What makes a nanobody better against an XRE family transcriptional regulator

The target is an XRE family transcriptional regulator from Rhizobium; the sequence shown may be a single domain of it.

Target sequence: MERLEYDNIFDAMAESPAEAADLQFRADLVLTLRKLLEERKLRQAEMAEALGVSQPRISELMRGKIELFSADKLIGLLARLNVRLRPSVDADGRVVCEVVQAA

Starting nanobody sequence: QVQLQESGGGSVQAGGSLKLSCAASGRDLHLLTVGWFRQAPGQDREFVATIKVGGGTNYADSVKGRFTISRDNAKNTGYLQMNSLKPEDTAVYYCAALRSGIRIPGTPSDYWGQGTQVTVSS

Predicted structure:
Amino acid sequence: MERLEYDNIFDAMAESPAEAADLQFRADLVLTLRKLLEERKLRQAEMAEALGVSQPRISELMRGKIELFSADKLIGLLARLNVRLRPSVDADGRVVCEVVQAA
Amino acid sequence: QVQLQESGGGSVQAGGSLKLSCAASGRDLHLLTVGWFRQAPGQDREFVATIKVGGGTNYADSVKGRFTISRDNAKNTGYLQMNSLKPEDTAVYYCAALRSGIRIPGTPSDYWGQGTQVTVSS
């Protein structure tokens, strides 16, 4: 029952257009970065230092301006936090990424 | 965390219209897929509609042409416009906000509202 509810949500999203898939992935990366930064309880100046970017760039990131960031850039910012993404395939055959910390 | 609150439910005669709203806490709804689901008494929860970050929409066959999903990212709110309502549309309607591609350990990948009742009488 609960598992079917969750699987139904994924089924509703299974056939995203290619252009929407890129925007979706960038949105996921931004949300991940923001969550990790917020867990560290950093102020924006400290976030800028940790990520090696200007404070205006942090403001854009925290407002979710995904059009201003490429996926490559966002993955690089995660790496500065010692965070990597591990691609995997779930039970339904979908490719997903898991957040892992670097050793 | 995202908290979702549905509103706009109520009772309406068959053929009528209702517009449901899904207000999200915070400012993150534009980064998530918004979905509407419904559950009638004695039935499993069923998919109604989704709108993705890139704007693409999907609808259940039973509602195509009658329902329109939308969102206003500035107001951090999703909507479901329901026209030509039928008694079989009677259900509790749930809003959902979904992450799809990246899993963060210990963090939910989906968020749900409490539901709003829609009743369509003949």

Every structure and binding effect described here is computed, not measured: plausible, but only a prediction. Residues are numbered sequentially along each chain.

Suppose someone swapped in T107V, near the end of the nanobody's CDR3 loop. Would that be an upgrade for binding? No, the prediction is more of a wash, so the starting design stays the baseline. T107 sits near the target's K35 without a firm contact, and V107 does much the same, coming near E39 as well. Elsewhere, binder residue R103 now packs against the target's E98, while F47 and N58 lose their contacts with the target's A12. Trading a small polar side chain for a small greasy one probably matters little where neither is held tightly.

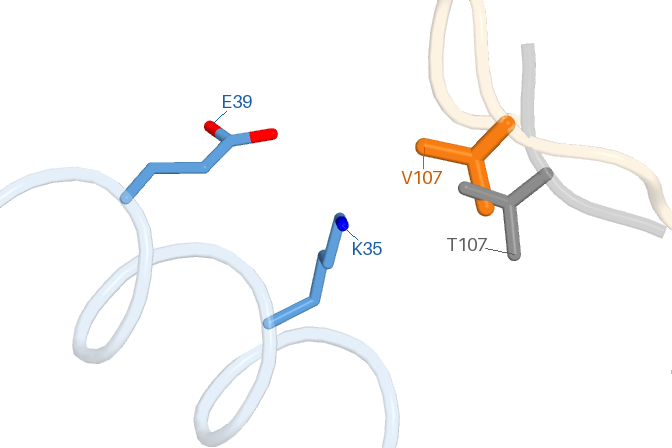
T107V in close-up, with the old side chain in gray, the new one in orange and the target's K35 and E39 in blue. Throughout, dashed lines are the polar contacts of just the one model drawn; the text goes by what most predictions agree on, which may be fewer bonds.

Can I order S100N together with I104T, both in CDR3, without worrying about losing binding? Yes, predicted binding holds steady, though it doesn't improve, and the baseline is unchanged. S100 packs against the target's M13; N100 instead packs against Q24, and its backbone hydrogen-bonds to D28. At 104, isoleucine's packing against the target's T32 becomes a hydrogen bond from threonine. The pose shifts too, and binder residues T33 and F37 lose contacts with the target's M13, Q24 and I9. Gains and losses may roughly cancel, but the two changes can't be separated.

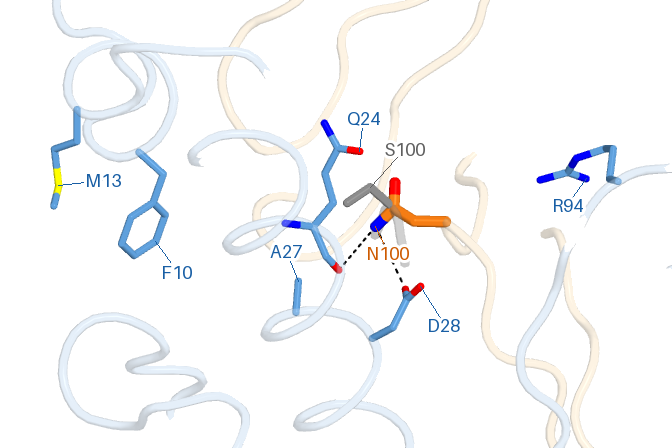
S100N in close-up, with the target's F10, M13, Q24, A27, D28 and R94.

Classify the double mutant R27D plus L31F, both in CDR1, as affinity-enhancing, affinity-reducing or neutral toward the target. Affinity-reducing, by prediction, so the baseline stands. In the baseline, R27 hydrogen-bonds to the backbone of the target's M62 but lies close to R34, a like charge. L31 nestles against the target's A27, L31 and G64. The model doesn't place either new side chain reliably, so there are no new contacts to read. Phenylalanine may be too bulky for leucine's spot, but this pair can't show which change does the harm.

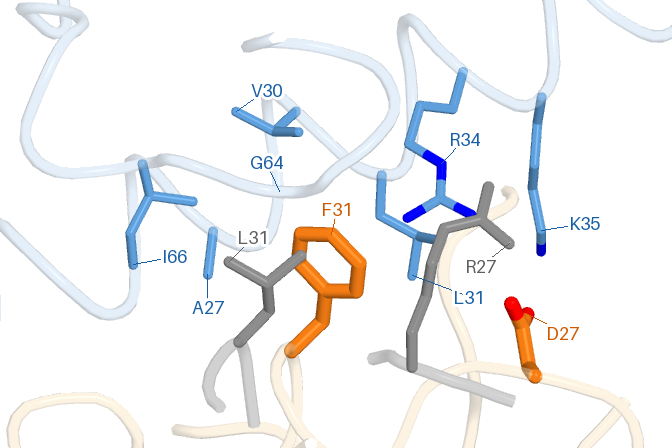
L31F and R27D in close-up, with the target's A27, V30, L31, R34, K35, G64 and I66.

Is the R103F mutant, in the middle of CDR3, predicted to bind the target more strongly? No, it appears to bind more weakly, and the baseline stays put. R103 forms a salt bridge with the target's D90, while its backbone pairs with the backbones of C97 and V99. The mutant's placement is too uncertain to say what F103 touches. A likely reason for the drop is that phenylalanine has no charge to offer D90.

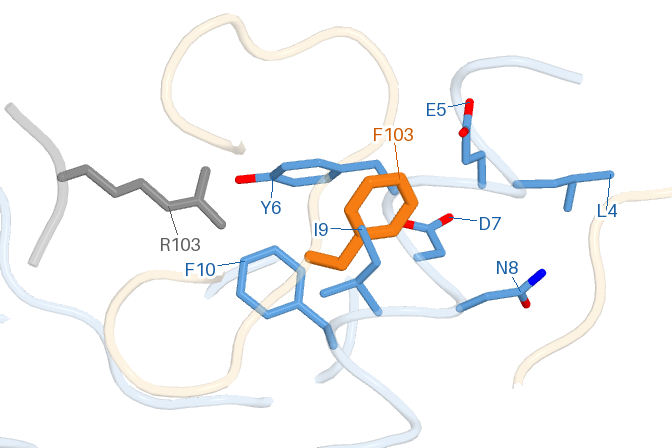
R103F laid onto the earlier design's pose, with the target's L4, E5, Y6, D7, N8, I9 and F10.

Suppose someone swapped in L32F, in CDR1. Would that be an upgrade for binding? Yes, a predicted upgrade, and this mutant becomes the baseline. L32 packs against the target's L31, and F32 keeps that same partner. The pose shifts, and binder residues T33, F37 and F47 lose their packing against M13, I9 and A12 on the target. The gain therefore isn't obvious from the contact changes; perhaps the larger aromatic ring simply covers more of the target's leucine.

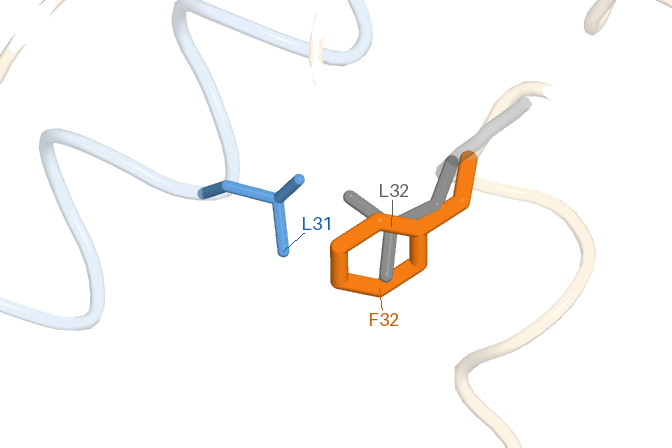
L32F in close-up, with the target's L31.

Can I order R103M without worrying about losing binding? No, predicted binding drops, and the L32F design remains the baseline. Here R103 packs against the target's D90 and V96, keeps its salt bridge with D90, and pairs through its backbone with C97 and V99. Methionine is long and flexible, like arginine, but uncharged. Its pose is unreliable, so its contacts can't be compared, yet the missing charge is again a reasonable suspect, as it was with phenylalanine.

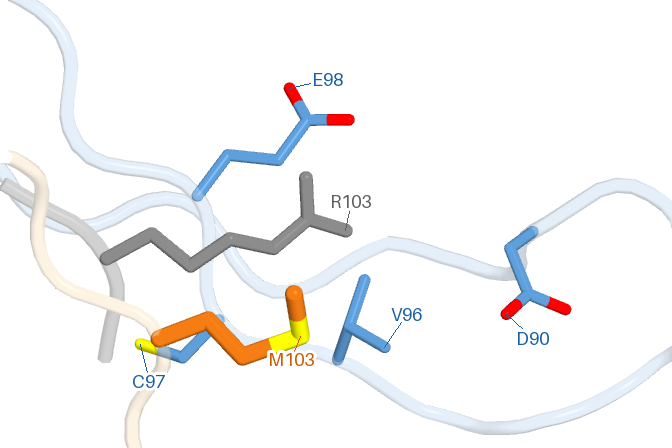
R103M in close-up, with the target's D90, V96, C97 and E98.

Classify the G101L mutant, in CDR3, as affinity-enhancing, affinity-reducing or neutral. Affinity-enhancing, by prediction, and it becomes the new baseline. G101 has no side chain to offer, but its backbone hydrogen-bonds to the target's D28 and to the backbone of C97. L101 keeps both bonds and adds packing against Q24 and F25. The pose shifts, and binder residue I104 now packs against the target's V99. The likely benefit is extra greasy surface, gained without giving up the backbone bonds.

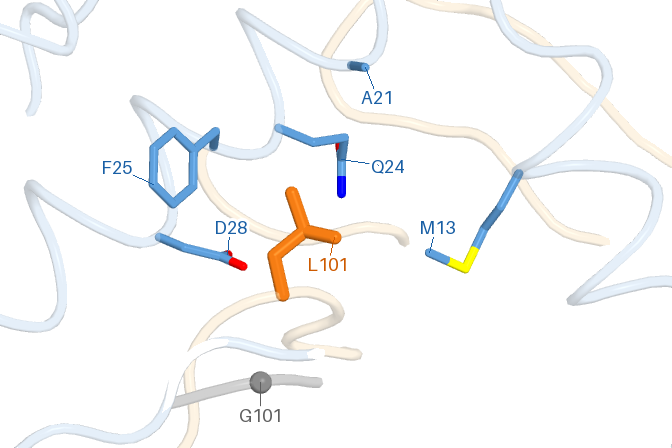
G101L in close-up, with the target's M13, A21, Q24, F25 and D28.

Is the P105K mutant, toward the end of CDR3, predicted to bind the target more strongly? No, it appears to bind more weakly, so the baseline holds. P105 packs against the target's V99, whereas K105 finds no lasting partner. Nearby, binder residue R103 also loses its packing against the target's E98. A charged lysine is probably a poor replacement for a compact, greasy residue facing a valine.

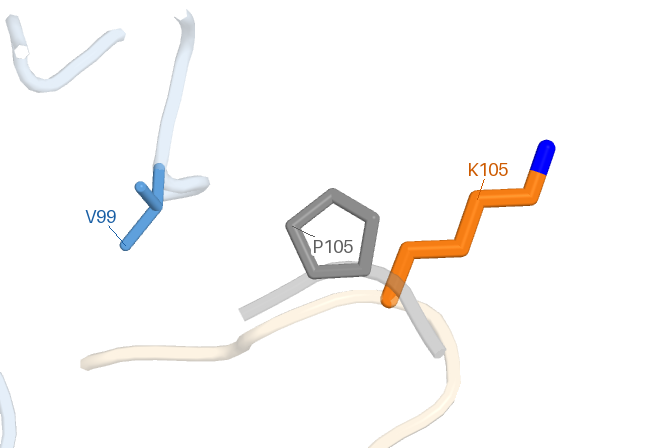
P105K in close-up, with the target's V99.

Suppose someone swapped in L31V, in CDR1. Would that be an upgrade for binding? No, a steep predicted downgrade, and the baseline is kept. L31 rests against the target's A27, L31 and G64; where V31 would sit isn't predicted with confidence. Valine is just as greasy but shorter, so it may fail to fill the space leucine occupies.

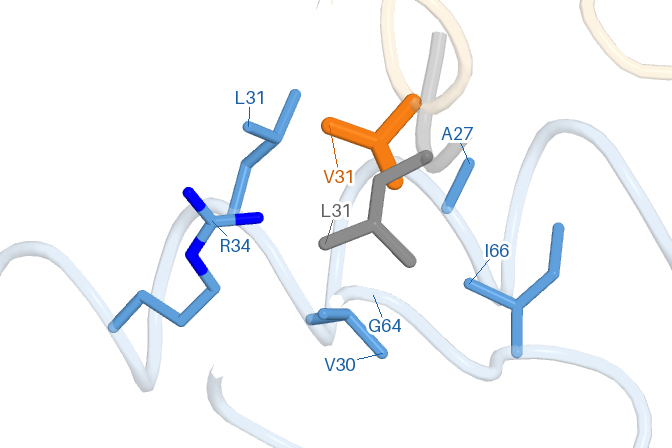
L31V in close-up, with the target's A27, V30, L31, R34, G64 and I66.

Can I order V53I, in CDR2, together with S100R, in CDR3, without worrying about losing binding? Yes, predicted binding improves, and the pair is carried forward as the baseline. I53 keeps V53's packing against the target's L23 and Q24 but loses A27. S100 makes no firm contact, while R100 packs against Q24 and hydrogen-bonds to D28 through its backbone, despite lying near the like-charged R94. Binder residue R103 loses its packing against V96. The longer side chain at 100 may help, but the two changes arrive together and neither can claim the gain.

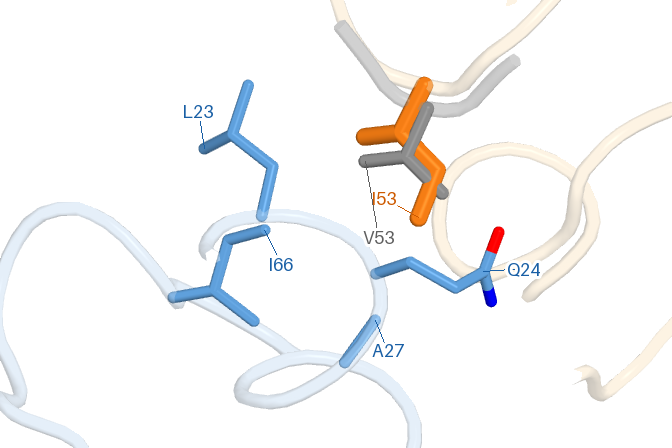
V53I in close-up, with the target's L23, Q24, A27 and I66.

Classify T33D plus G54A, in CDR1 and CDR2, as affinity-enhancing, affinity-reducing or neutral. Affinity-reducing, by prediction, so the baseline stays. D33 keeps T33's hydrogen bond to the target's Q24, and A54 gains packing against A20 where G54 had only loose neighbors. Against that, binder residue R100 loses its backbone hydrogen bond to D28. The local contacts don't really account for the drop, and the pair leaves open which change is to blame.

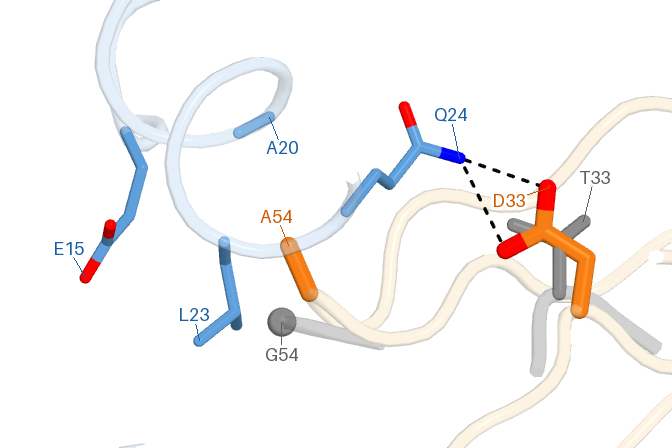
G54A and T33D in close-up, with the target's E15, A20, L23 and Q24.

Is the D28G mutant, in CDR1, predicted to bind the target more strongly? No, it appears to bind more weakly, and the baseline doesn't move. D28 forms a salt bridge with the target's R34; G28 is left merely near it. Losing a negative charge opposite an arginine is the likely cause.

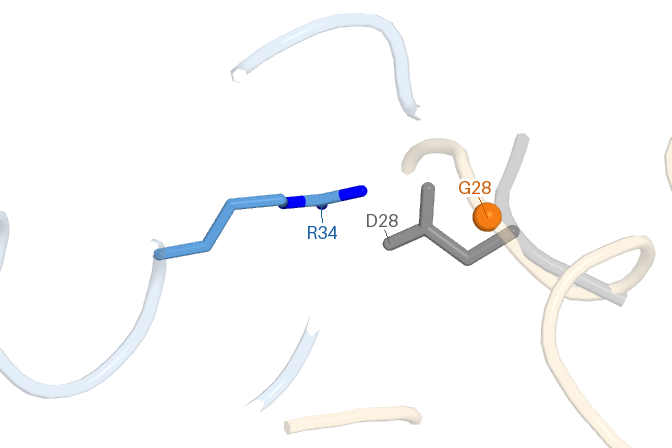
D28G in close-up, with the target's R34.

Suppose someone swapped in G54N, in CDR2. Would that be an upgrade for binding? No, a predicted downgrade, so the baseline survives. G54 lies near the target's E15 and L23 without gripping either, and N54 is just as loosely placed near A20 and L23. These contacts don't explain the loss. One possibility is that a polar side chain gains little beside alanine and leucine.

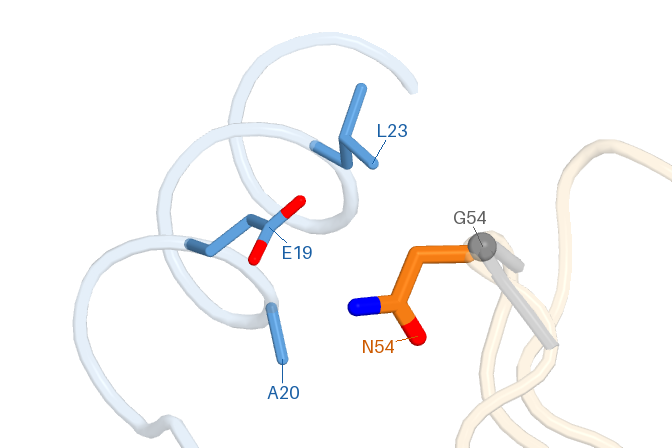
G54N, with the old binder laid onto the new pose, and the target's E19, A20 and L23.

Can I order L31W, in CDR1, without worrying about losing binding? No, predicted binding drops sharply, and the baseline remains. The leucine still sits against the target's A27, L31 and G64, and the tryptophan can't be placed with confidence. It is greasy too, but much larger, so it may not fit where leucine does.

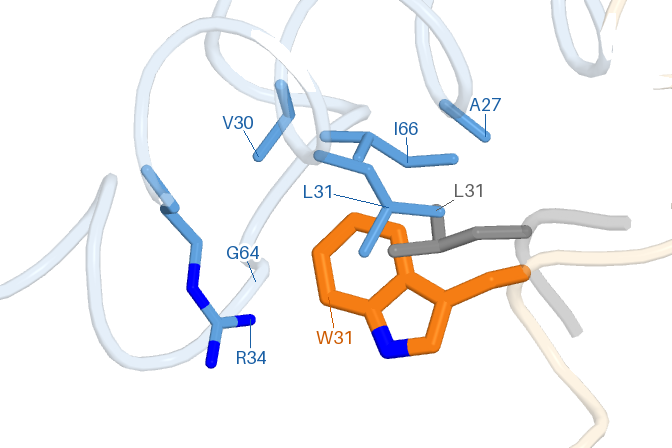
L31W in close-up, with the target's A27, V30, L31, R34, G64 and I66.

Classify the H30Q mutant, in CDR1, as affinity-enhancing, affinity-reducing or neutral. Strongly affinity-reducing, by prediction, and the baseline is retained. H30 hydrogen-bonds to the backbone of the target's G64, while Q30 bonds to the backbone of R63 instead. Binder residue R27 gains a salt bridge with the target's E38, but I53 loses its packing against L23. Glutamine can hydrogen-bond but lacks histidine's aromatic ring, which may be part of the problem; the contacts alone don't explain so large a fall.

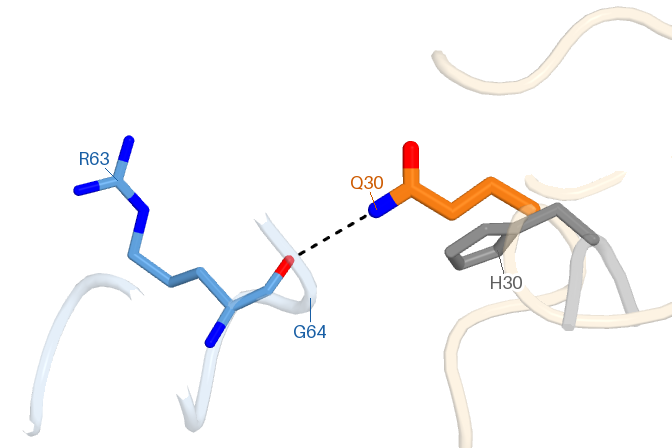
H30Q in close-up, with the target's R63 and G64.

Is the D110E mutant, at the end of CDR3, predicted to bind the target more strongly? Yes, it appears to bind more strongly, and it takes over as the baseline. D110 has no lasting contact, while E110 packs against the target's I9. Binder residues F37 and F47 also regain packing against I9 and A12, and the backbone of L31 bonds to Q24. In exchange, R100 loses its contacts with Q24 and D28, and R103 loses its backbone pairing with V99. Glutamate keeps the charge but is longer, which may be what lets it reach the target.

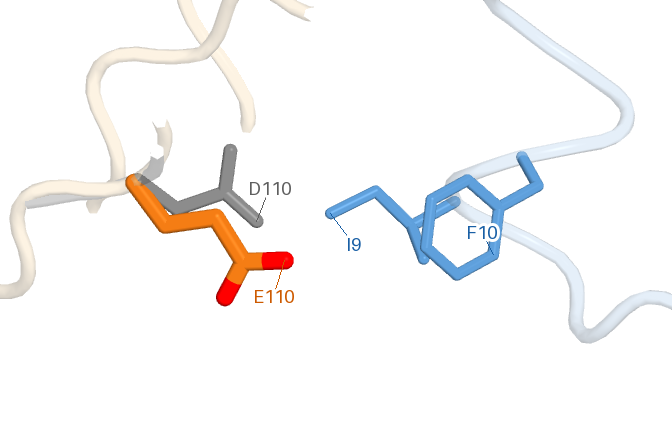
D110E, with the old binder laid onto the new pose, and the target's I9 and F10.

That last mutant is the overall best, predicted to bind far more strongly than the start. It carries L32F, V53I, S100R, G101L and D110E.

Final nanobody sequence: QVQLQESGGGSVQAGGSLKLSCAASGRDLHLFTVGWFRQAPGQDREFVATIKIGGGTNYADSVKGRFTISRDNAKNTGYLQMNSLKPEDTAVYYCAALRRLIRIPGTPSEYWGQGTQVTVSS

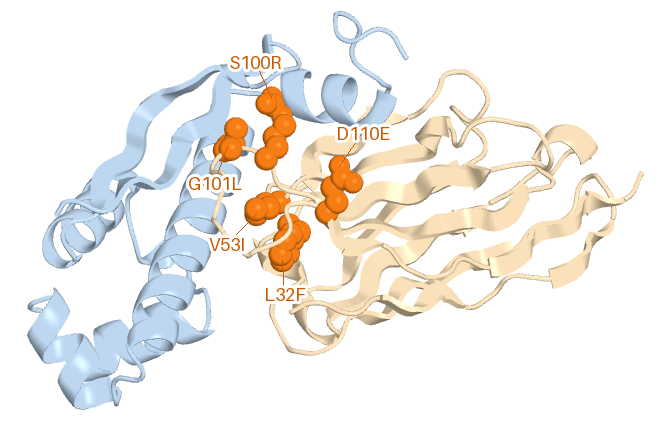
The whole final complex, with the target in pale blue, the binder in pale orange and the changed side chains as orange spheres.

So what does this target want from a binder? In CDR1, the predictions favor leucine at 31, against the target's A27, L31 and G64: valine and tryptophan each fare far worse, and phenylalanine fails too, though alongside R27D. They also favor an aromatic ring at 32, histidine at 30, and a negative charge at 28 to meet the target's R34.

In CDR3, position 103 calls for arginine. Both uncharged replacements lose out, and in the final model R103 forms its salt bridge with the target's E98 rather than D90. Leucine at 101 suits the patch around Q24 and F25, proline at 105 suits V99, and glutamate at 110 reaches I9. Isoleucine at 53 and arginine at 100 are favored as a pair, with their separate shares unknown.

What to avoid: resizing L31, stripping the charge from D28 or R103, and putting lysine at 105. Glycine at 54 is best left alone, since asparagine there is predicted to hurt, and alanine does no better in company with T33D. Position 107 looks more forgiving, with threonine and valine predicted to perform about equally.